# Side-chain swaps in a minibinder for the hepatitis E virus helicase

An arginine on a target helix marks this site, offering a charged tip and a long, greasy stem beside a hydrophobic patch. The target is the C-terminal helicase domain of the non-structural polyprotein pORF1 from hepatitis E virus genotype 1.

Target sequence: HVTHRCPADVCELIRGAYPMIQTTSRVLRSLFWGEPAVGQKLVFTQAAKAANPGSVTVHEAQGATYTETTIIATADARGLIQSSRAHAIVALTRHTEKCVIIDAPGLLREVGISDAIVNNFFLAGGEIGHQRPS

Starting binder, 88 residues: SKEMRREKEIDRKVEKALREMLDKGLKKITVDLGNGETITFINKGKGNFQVIYRRNGRKIRQMRLMKLKSKKETIPTLLFAALFAVLA

Computed backbone of the complex, before any changes:
């Protein structure tokens, strides 16, 4: 049932996700809207891959890790992203330090990747900024 | 695919629970995903929410979401957070 005494639930934002982390005075943020593209470009369709030299699809990037990534969502990806949020999650979890999100059609926002997610991604998993402890 | 089928099943269960929580003003709701897995949502008020994924009673992942402005934004955001929390 409802409990008001979840231990440290208000102050344990990061520690709840990573119990071994003792210092939570600094929150590392790794997702950013619309900045200049950095690192490995990730796209959702073969057509977008052809239009963006040096990019790979999110499908091709499964299991791969990059220091920095840029996700480019194009309008032709709407069906894929709406039918499979897992593709968006894979795209958001390839980087170890920084991910720039270029979502001109708003497709990622439509599936719930709001400012609340982007501004608090470290809190959701913390794994983006802490590859080695996990 | 099997991944898409499981994702859709989670979406359906979680969306139903979220609508119930918000419609009835519940402060907390837990969704049973089967196989010992659960998602708990806590409405902390003022657009703030906590999402907790547990496996066999152990907290595996949690997420705090702040300053969600509207019901239109809240349900898709919490659905995404739940699905993200389940990915291992």
């Amino acid at each position: 049932h409802v409990t008001h005494r979840c231990p440290a639930d208000v102050c344990e934002l990061i520690r709840g996700a990573y119990p071994m982390i003792q210092t939570t005075s600094r929150v590392l943020r790794s997702l950013f809207w619309g900045e200049p593209a950095v690192g490995q470009k990730l796209v959702f369709t073969q057509a977008a891959k052809a239009a963006n030299p040096g990019s790979v699809t999110v499908h091709e990037a499964q299991g791969a890790t990059y220091t920095e990534t840029t996700i480019i969502a194009t309008a032709d990806a709407r069906g894929l992203i709406q039918s499979s949020r897992a593709h968006a999650i894979v795209a958001l979890t390839r980087h170890t330090e920084k991910c720039v999100i270029i979502d001109a059609p708003g497709l990622l926002r439509e599936v719930g990747i709001s400012d609340a997610i982007v501004n608090n991604f470290f809190l959701a998993g913390g794994e983006i900024g802490h590859q080695r402890p996990s | 695919s099997k991944e898409m089928r499981r994702e859709k099943e989670i979406d359906r269960k979680v969306e139903k629970a979220l609508r119930e929580m918000l419609d009835k003003g519940l402060k907390k709701i837990t969704v049973d995903l089967g196989n010992g897995e659960t998602i708990t949502f806590i409405n902390k008020g003022k657009g703030n929410f906590q999402v907790i994924y547990r496996r066999n009673g152990r907290k595996i992942r949690q997420m705090r979401l702040m300053k969600l402005k509207s019901k239109k934004e809240t349900i898709p955001t919490l659905l995404f957070a739940a699905l993200f929390a389940v990915l291992a």

All structures and outcomes here are computed predictions, and real binding may differ.

Initially, the binder's first helix meets that arginine, target Arg85, while its second lies across target Ile89, Ser114 and Ile117. Each mutant is built from and compared with the incumbent, the best design so far. Swaps always refer to the binder.

## p.Lys28Glu + p.Leu87Tyr

Lys28 in strand 1 has no steady target contact, while Leu87 in helix 2 rests against target Ile89. Is the predicted effect on affinity positive, negative, or null?

Strongly negative. No reliable bound arrangement emerges. Tyrosine may be too large or polar beside Ile89, though the charge reversal could also matter.

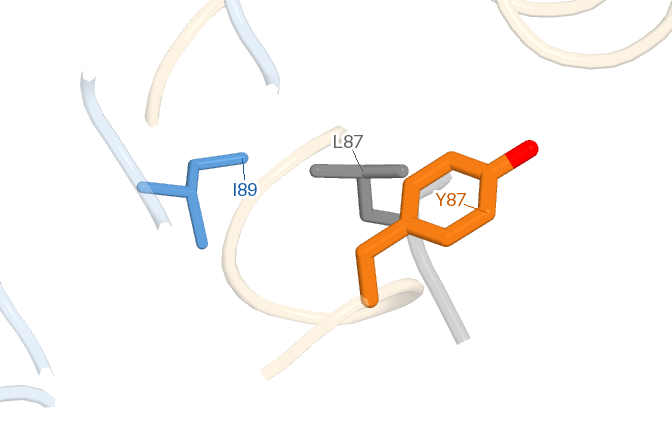
The p.Leu87Tyr swap beside target Ile89, with the old side chain gray, the new one orange and the target blue. The close-ups each come from a single predicted structure, whose polar contacts are dashed; the discussion ignores those that don't recur across predictions.

## p.Asp11Glu + p.Pro76Arg

Asp11 in helix 1 forms a salt bridge with target Arg85, and Pro76 in helix 2 grazes target Val111 and Gly112. How is the computed favourability of binding affected?

It goes up, and this mutant becomes the incumbent. Glu11 keeps the bridge, Arg76 skims target residues 109 to 112, and the binder shifts so that its Lys8 hydrogen-bonds to the backbone of target Ser83. Removing proline may steady the helix, or the longer acid may reach Arg85 more comfortably.

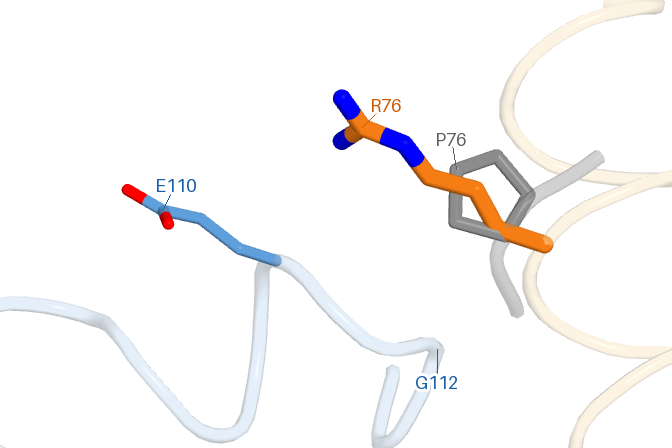
The p.Pro76Arg swap with target Glu110 and Gly112.

## p.Ile60Trp + p.Ala88Ile

Ile60 in strand 4 brushes target Asp9, and the terminal Ala88 just reaches target Cys6, Ile89 and Thr93. Could these swaps give a tighter predicted hold?

No, probably a looser one. Trp60 lies against target Thr3, His4 and Pro7, and Ile88 against target Ile89 and Thr93. However, the binder moves and loses packing on target Ser83, Ala86 and Ala116, which may offset the gains.

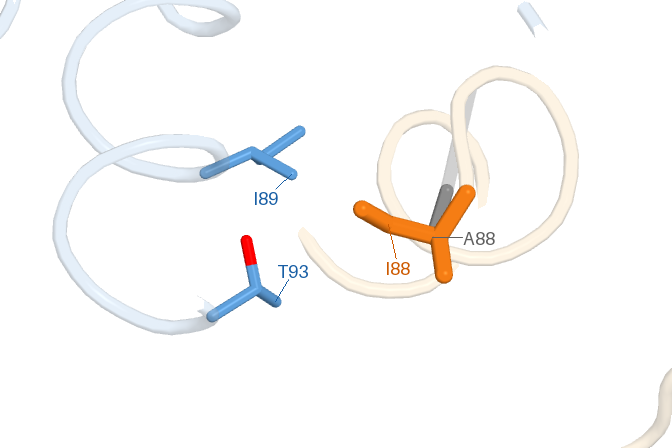
The p.Ala88Ile swap with target Ile89 and Thr93, the old binder overlaid on the new pose.

## p.Arg64Gln + p.Met66Tyr

In strand 4, Arg64 sits near the like charge of target Arg15, and Met66 lightly touches target Arg15 and Ala116. Is the expected effect on affinity positive, negative, or null?

Negative. Both new residues lean on Arg15, and Gln64 hydrogen-bonds to target Glu12, which looks helpful. Binder Leu65 loses target Ile117, but the contacts offer no clear explanation.

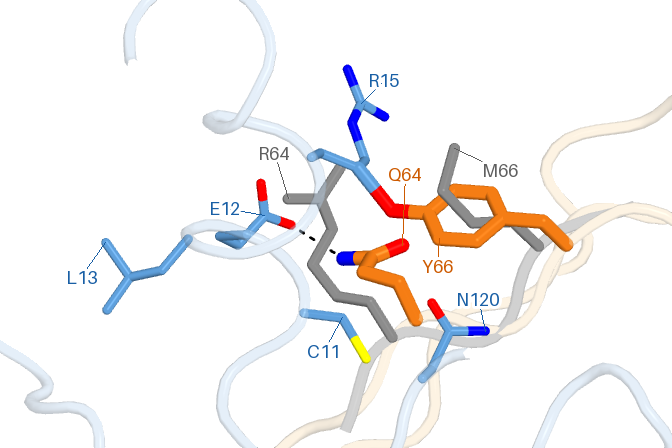
The p.Arg64Gln + p.Met66Tyr swaps with target Cys11, Glu12 and Arg15.

## p.Thr74Ile + p.Thr77Ala

In helix 2, Thr74 has no steady partner, whereas Thr77 hydrogen-bonds to target Ser114 and presses on target Ile117. What happens to the modelled favourability of binding?

It falls sharply. Ala77 still meets Ile117 but cannot make the hydrogen bond, and Ile74 finds no partner. The binder shifts, and its Phe80 loses Ile117. The missing hydroxyl at 77 is a plausible cause.

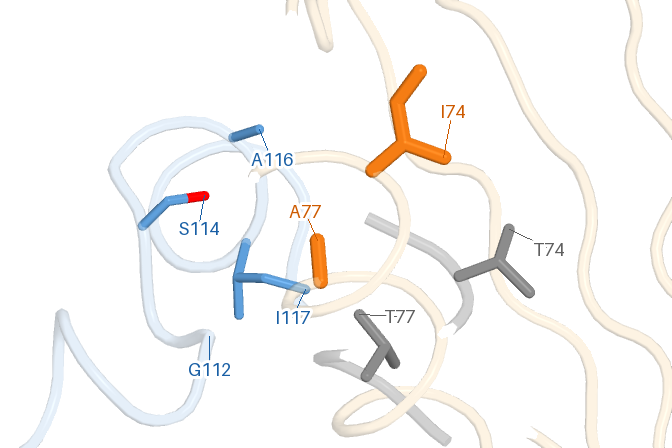
The p.Thr74Ile + p.Thr77Ala swaps with target Ser114 and Ile117.

## p.Thr77Leu + p.Leu83Tyr

Thr77 links target Ser114 and Ile117, and Leu83, further along helix 2, lies against target Arg85. Could larger side chains tighten the predicted hold?

No, it is far looser, with no dependable placement of the binder. Leucine lacks threonine's hydroxyl, and either replacement might crowd the interface.

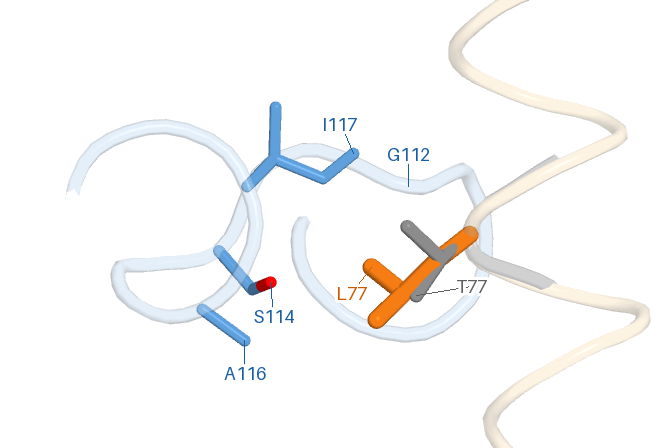
The p.Thr77Leu swap with target Ser114 and Ile117, the old binder overlaid on the new pose.

## p.Lys8Thr + p.Phe84Trp

Lys8 in helix 1 bonds to the backbone of target Ser83. Phe84 in helix 2 nestles among target Ile89, Thr93 and Phe121. Is the computed effect on affinity positive, negative, or null?

Heavily negative, and the binder's position becomes uncertain. Tryptophan may overfill the space that phenylalanine occupies, while threonine is probably too short to reach Ser83.

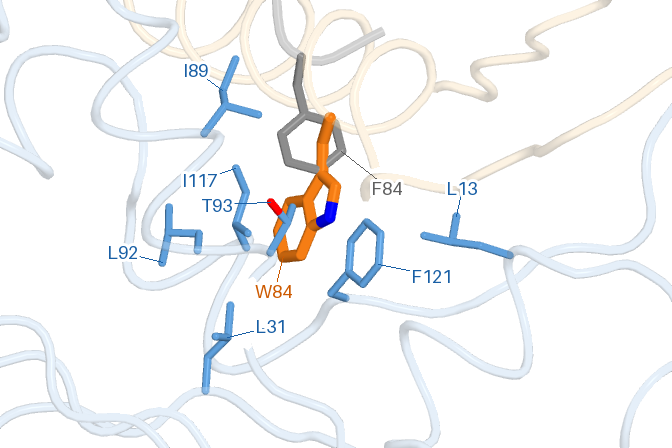
The p.Phe84Trp swap with target Ile89, Thr93 and Phe121.

## p.Arg76Tyr + p.Thr77Gln

Arg76 skims target residues 109 to 112, and its helix neighbour Thr77 engages target Ser114 and Ile117. How does the predicted favourability of binding respond?

It drops steeply, leaving no trustworthy contacts to inspect. Glutamine can form hydrogen bonds, but its length may misplace the polar group. The tyrosine could also contribute.

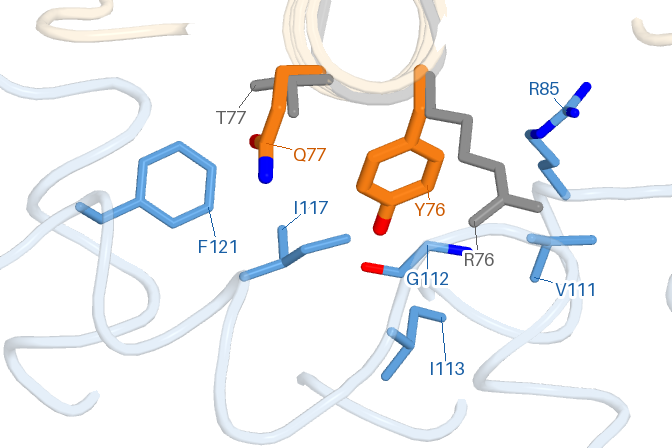
The p.Arg76Tyr + p.Thr77Gln swaps with target Arg85, Gly112 and Ile117, the old binder overlaid on the new pose.

## p.Leu65Phe + p.Thr77Tyr

Leu65 in strand 4 covers target Ala116 and Ile117, close to where Thr77 bonds to target Ser114. Could two aromatic rings give a tighter modelled hold?

No, a much looser one, without a convincing complex. Both original residues meet Ile117, so there may be too little room there for rings.

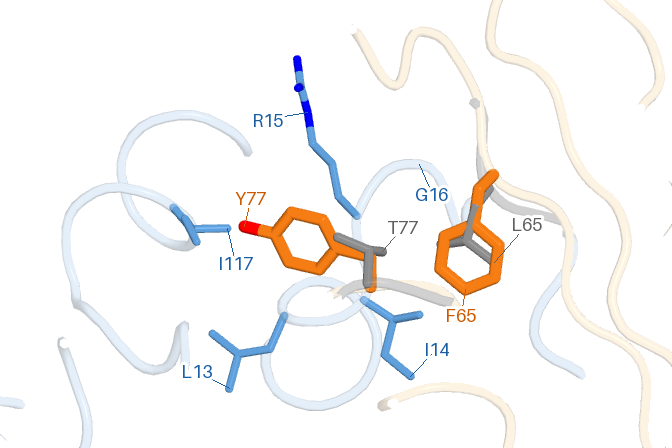
The p.Leu65Phe + p.Thr77Tyr swaps with target Leu13, Arg15 and Ile117, the old binder overlaid on the new pose.

## p.Glu11Tyr + p.Ala88Ile

Glu11 pairs with target Arg85, and the terminal Ala88 grazes target Cys6, Ile89 and Thr93. Is the predicted effect on affinity positive, negative, or null?

Negative. Tyr11 lies against Arg85 and hydrogen-bonds to it, Ile88 meets Thr93, and a shift separates binder Lys8 from target Ser83. Losing the salt bridge may hurt, but Ile88 has now accompanied two apparent setbacks.

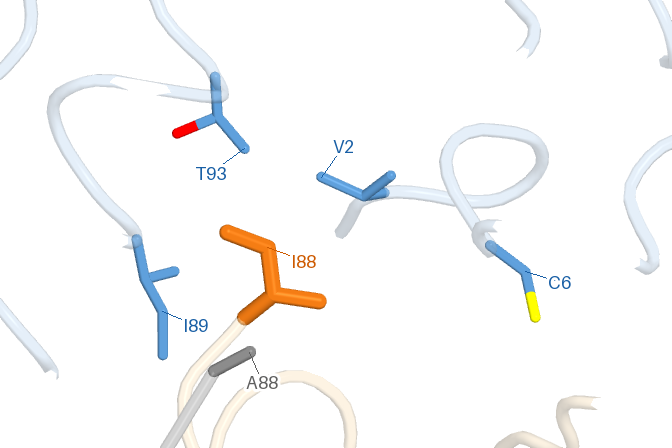
The p.Ala88Ile swap with target Cys6, Ile89 and Thr93.

## p.Lys8Arg + p.Thr77Ser

Lys8 bonds to the backbone of target Ser83, and Thr77 contacts target Ser114 and Ile117. How do these conservative swaps affect the expected favourability of binding?

It goes down. In the shifted complex, Ser77 keeps the Ser114 hydrogen bond but loses Ile117, and Arg8 has no lasting contact. Threonine's methyl group may therefore matter alongside its hydroxyl, although the loss at position 8 could also be responsible.

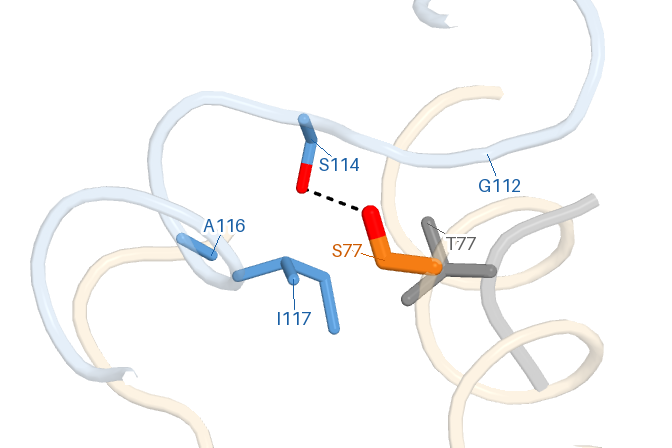
The p.Thr77Ser swap with target Ser114 and Ile117.

## p.Gln62Val + p.Thr77Ala

Gln62 in strand 4 has no steady contact, while Thr77 holds target Ser114 and Ile117. Could this pair tighten the computed hold?

No, it loosens greatly. The binder moves, Val62 meets target Asp9 and Glu12, and Ala77 retains only Ile117. The added contacts apparently cannot make up for the hydrogen bond.

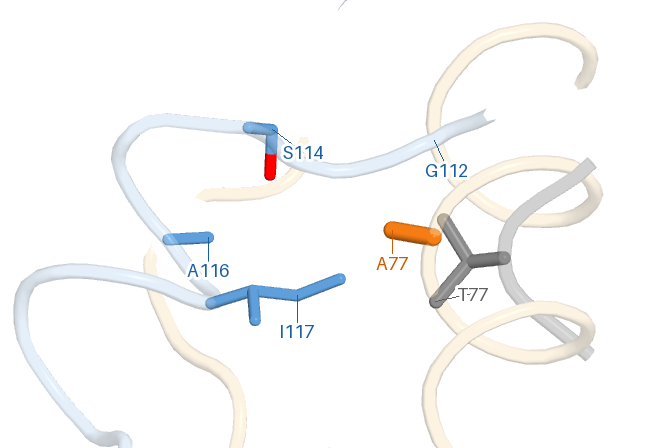
The p.Thr77Ala swap with target Ser114 and Ile117.

## p.Met66Arg + p.Thr77Ala

Met66 brushes target Arg15 and Ala116, and Thr77 again starts against target Ser114 and Ile117. Is the modelled effect on affinity positive, negative, or null?

Strongly negative. With the binder displaced, Arg66 only skims target Ala116 and residues 120 to 123, and Ala77 scarcely reaches target Gly112 and Ser114. Three large losses with different companion swaps point toward p.Thr77Ala, though none isolates it.

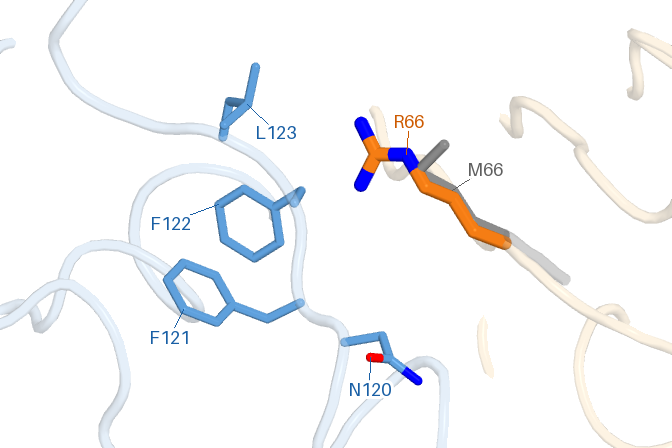
The p.Met66Arg swap with target Asn120 to Leu123, the old binder overlaid on the new pose.

## p.Glu15Arg + p.Met66Arg

Binder Glu15 in helix 1 has no steady partner, and Met66 lightly touches target Arg15 and Ala116. How is the predicted favourability of binding affected?

It is essentially unaffected, so the incumbent stays. The binder shifts, its new Arg15 lies near the like charge of target Arg85, and Arg66 grazes target Leu13 and Ala116. Arg66 is tolerated here, casting further suspicion on Ala77 in the previous mutant.

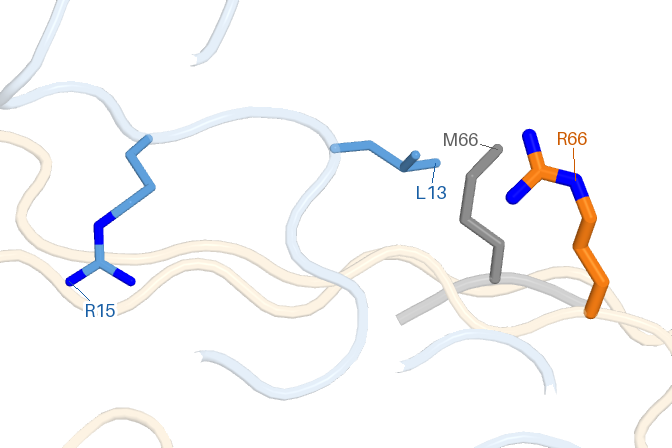
The p.Met66Arg swap with target Leu13 and Arg15.

## p.Glu73Tyr + p.Phe80Asp

In helix 2, Glu73 just reaches target Ser114, while Phe80 sits among target Ile89, Leu92, Gly112, Ile113 and Ile117. Could these swaps give a tighter expected hold?

No, a far looser one, with no credible docking. Aspartate probably leaves a cavity and puts a charge in hydrophobic surroundings, where shedding water is costly. The tyrosine's share is unknown.

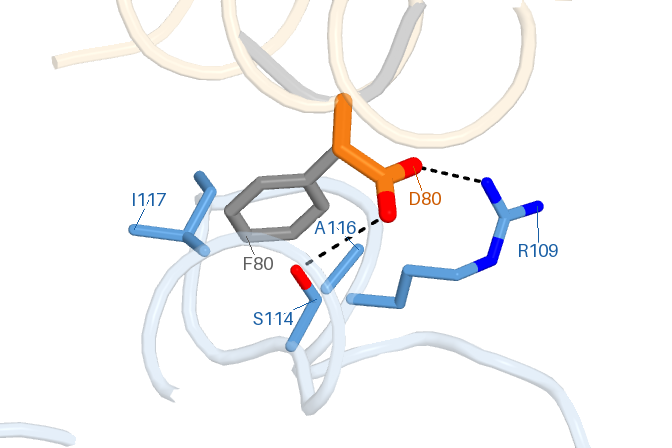
The p.Phe80Asp swap with target Arg109, Ser114 and Ile117, the old binder overlaid on the new pose.

## p.Gln50Glu + p.Leu83Met

Gln50 in strand 3 makes no steady contact, and Leu83 rests on target Arg85. Is the computed effect on affinity positive, negative, or null?

Positive, and both swaps enter the incumbent. Met83 still rests on Arg85, and Glu50 remains unpartnered. Flexible methionine may follow the arginine's stem better, but the nearly unchanged contacts do not settle which swap helps.

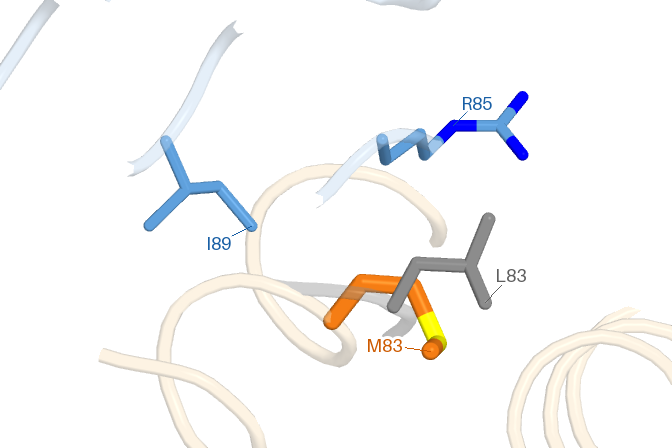
The p.Leu83Met swap with target Arg85 and Ile89.

## p.Arg61Met + p.Ala88Gln

Arg61 in strand 4 has no regular target partner, and Ala88 brushes target Ile89. What happens to the modelled favourability of binding?

It plunges, and the binder cannot be placed reliably. Such sparse contacts do not explain this, although each mutant that enlarges Ala88 appears to lose ground.

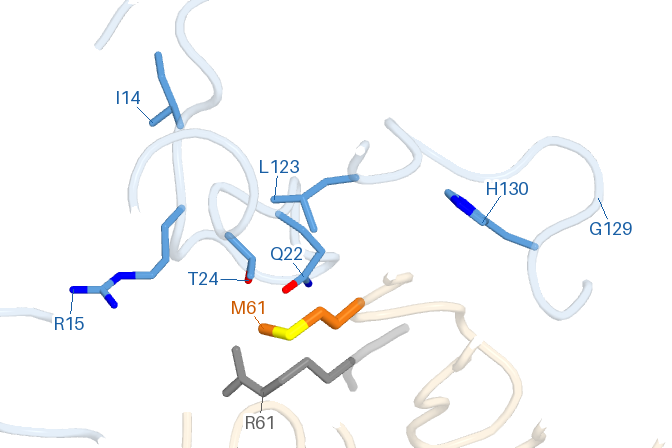
The p.Arg61Met swap with target Ile14, Arg15 and Gln22.

## p.Gln62Tyr + p.Met66Trp

On strand 4, Gln62 grazes target Glu12, and Met66 grazes target Ala116 and Asn120. Could aromatic rings here tighten the predicted hold?

No, it stays similar, and the incumbent remains. Tyr62 settles against target Val10 and Glu12, and Trp66 against target Arg15. Extra contact along this edge seems to be worth little.

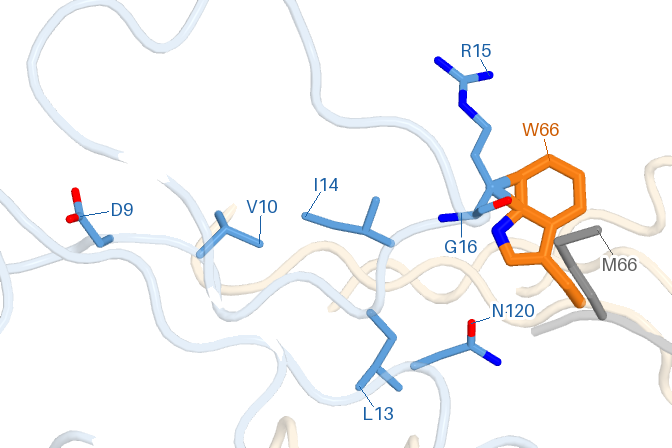
The p.Met66Trp swap with target Leu13, Arg15 and Asn120.

## p.Lys44Tyr + p.Arg76Lys

Lys44 in strand 2 has no steady contact, and Arg76 skims target residues 109 to 112. How is the computed favourability of binding affected?

It goes up slightly, making this mutant the incumbent. Lys76 lies against target Glu110, Tyr44 has no partner, and a shift brings binder Arg64 against target Arg15. Lysine may fit better beside the oppositely charged glutamate, but neither swap is tested alone.

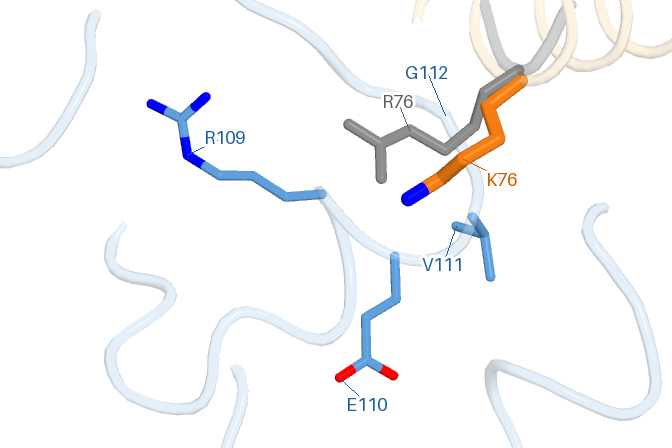
The p.Arg76Lys swap with target Arg109 to Gly112.

## The resulting design

The best design overall carries p.Asp11Glu + p.Lys44Tyr + p.Gln50Glu + p.Pro76Lys + p.Leu83Met. It is predicted to bind far better than the starting design, and its interface is modelled with confidence.

Final sequence: SKEMRREKEIERKVEKALREMLDKGLKKITVDLGNGETITFINYGKGNFEVIYRRNGRKIRQMRLMKLKSKKETIKTLLFAAMFAVLA

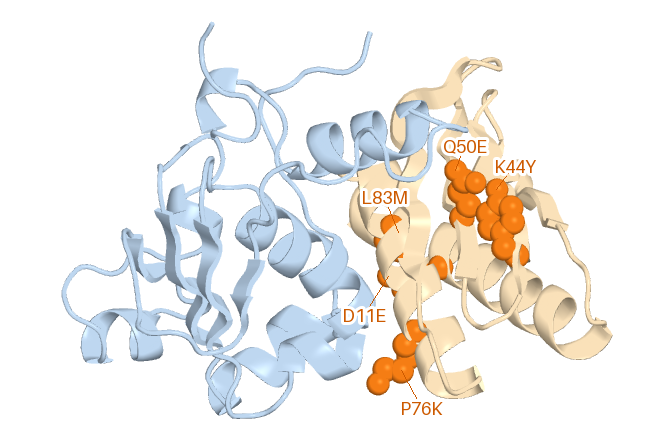
The whole final complex, with the target pale blue, the binder pale orange and side chains that differ from the start as orange spheres.

## What this target wants from a binder

The predictions favour a helix with a closely fitted hydrophobic face. Binder Phe80, Phe84 and Leu87 surround target Ile89, while binder Leu65 and Phe80 cover target Ile117. Binder position 77 appears to need threonine, which supplies both a hydroxyl for target Ser114 and a methyl group for Ile117. Every mutant replacing it fares worse, with serine the mildest case.

Around target Arg85, the favoured arrangement is an acid at binder position 11 for the charge and a flexible nonpolar residue, such as Met83, for packing. Binder Glu7 and Lys8 add hydrogen bonds to target residues 83 to 85. At binder position 76, the favoured designs replace proline with a positive side chain near target Glu110.

Because the swaps come in pairs, these preferences remain inferences. The predictions argue against a charge at binder position 80, larger aromatics at 65, 83, 84 or 87, and enlarging Ala88. Extra contacts from strand 4 bring no computed benefit in these mutants, so preserving the fit of the two helices comes first.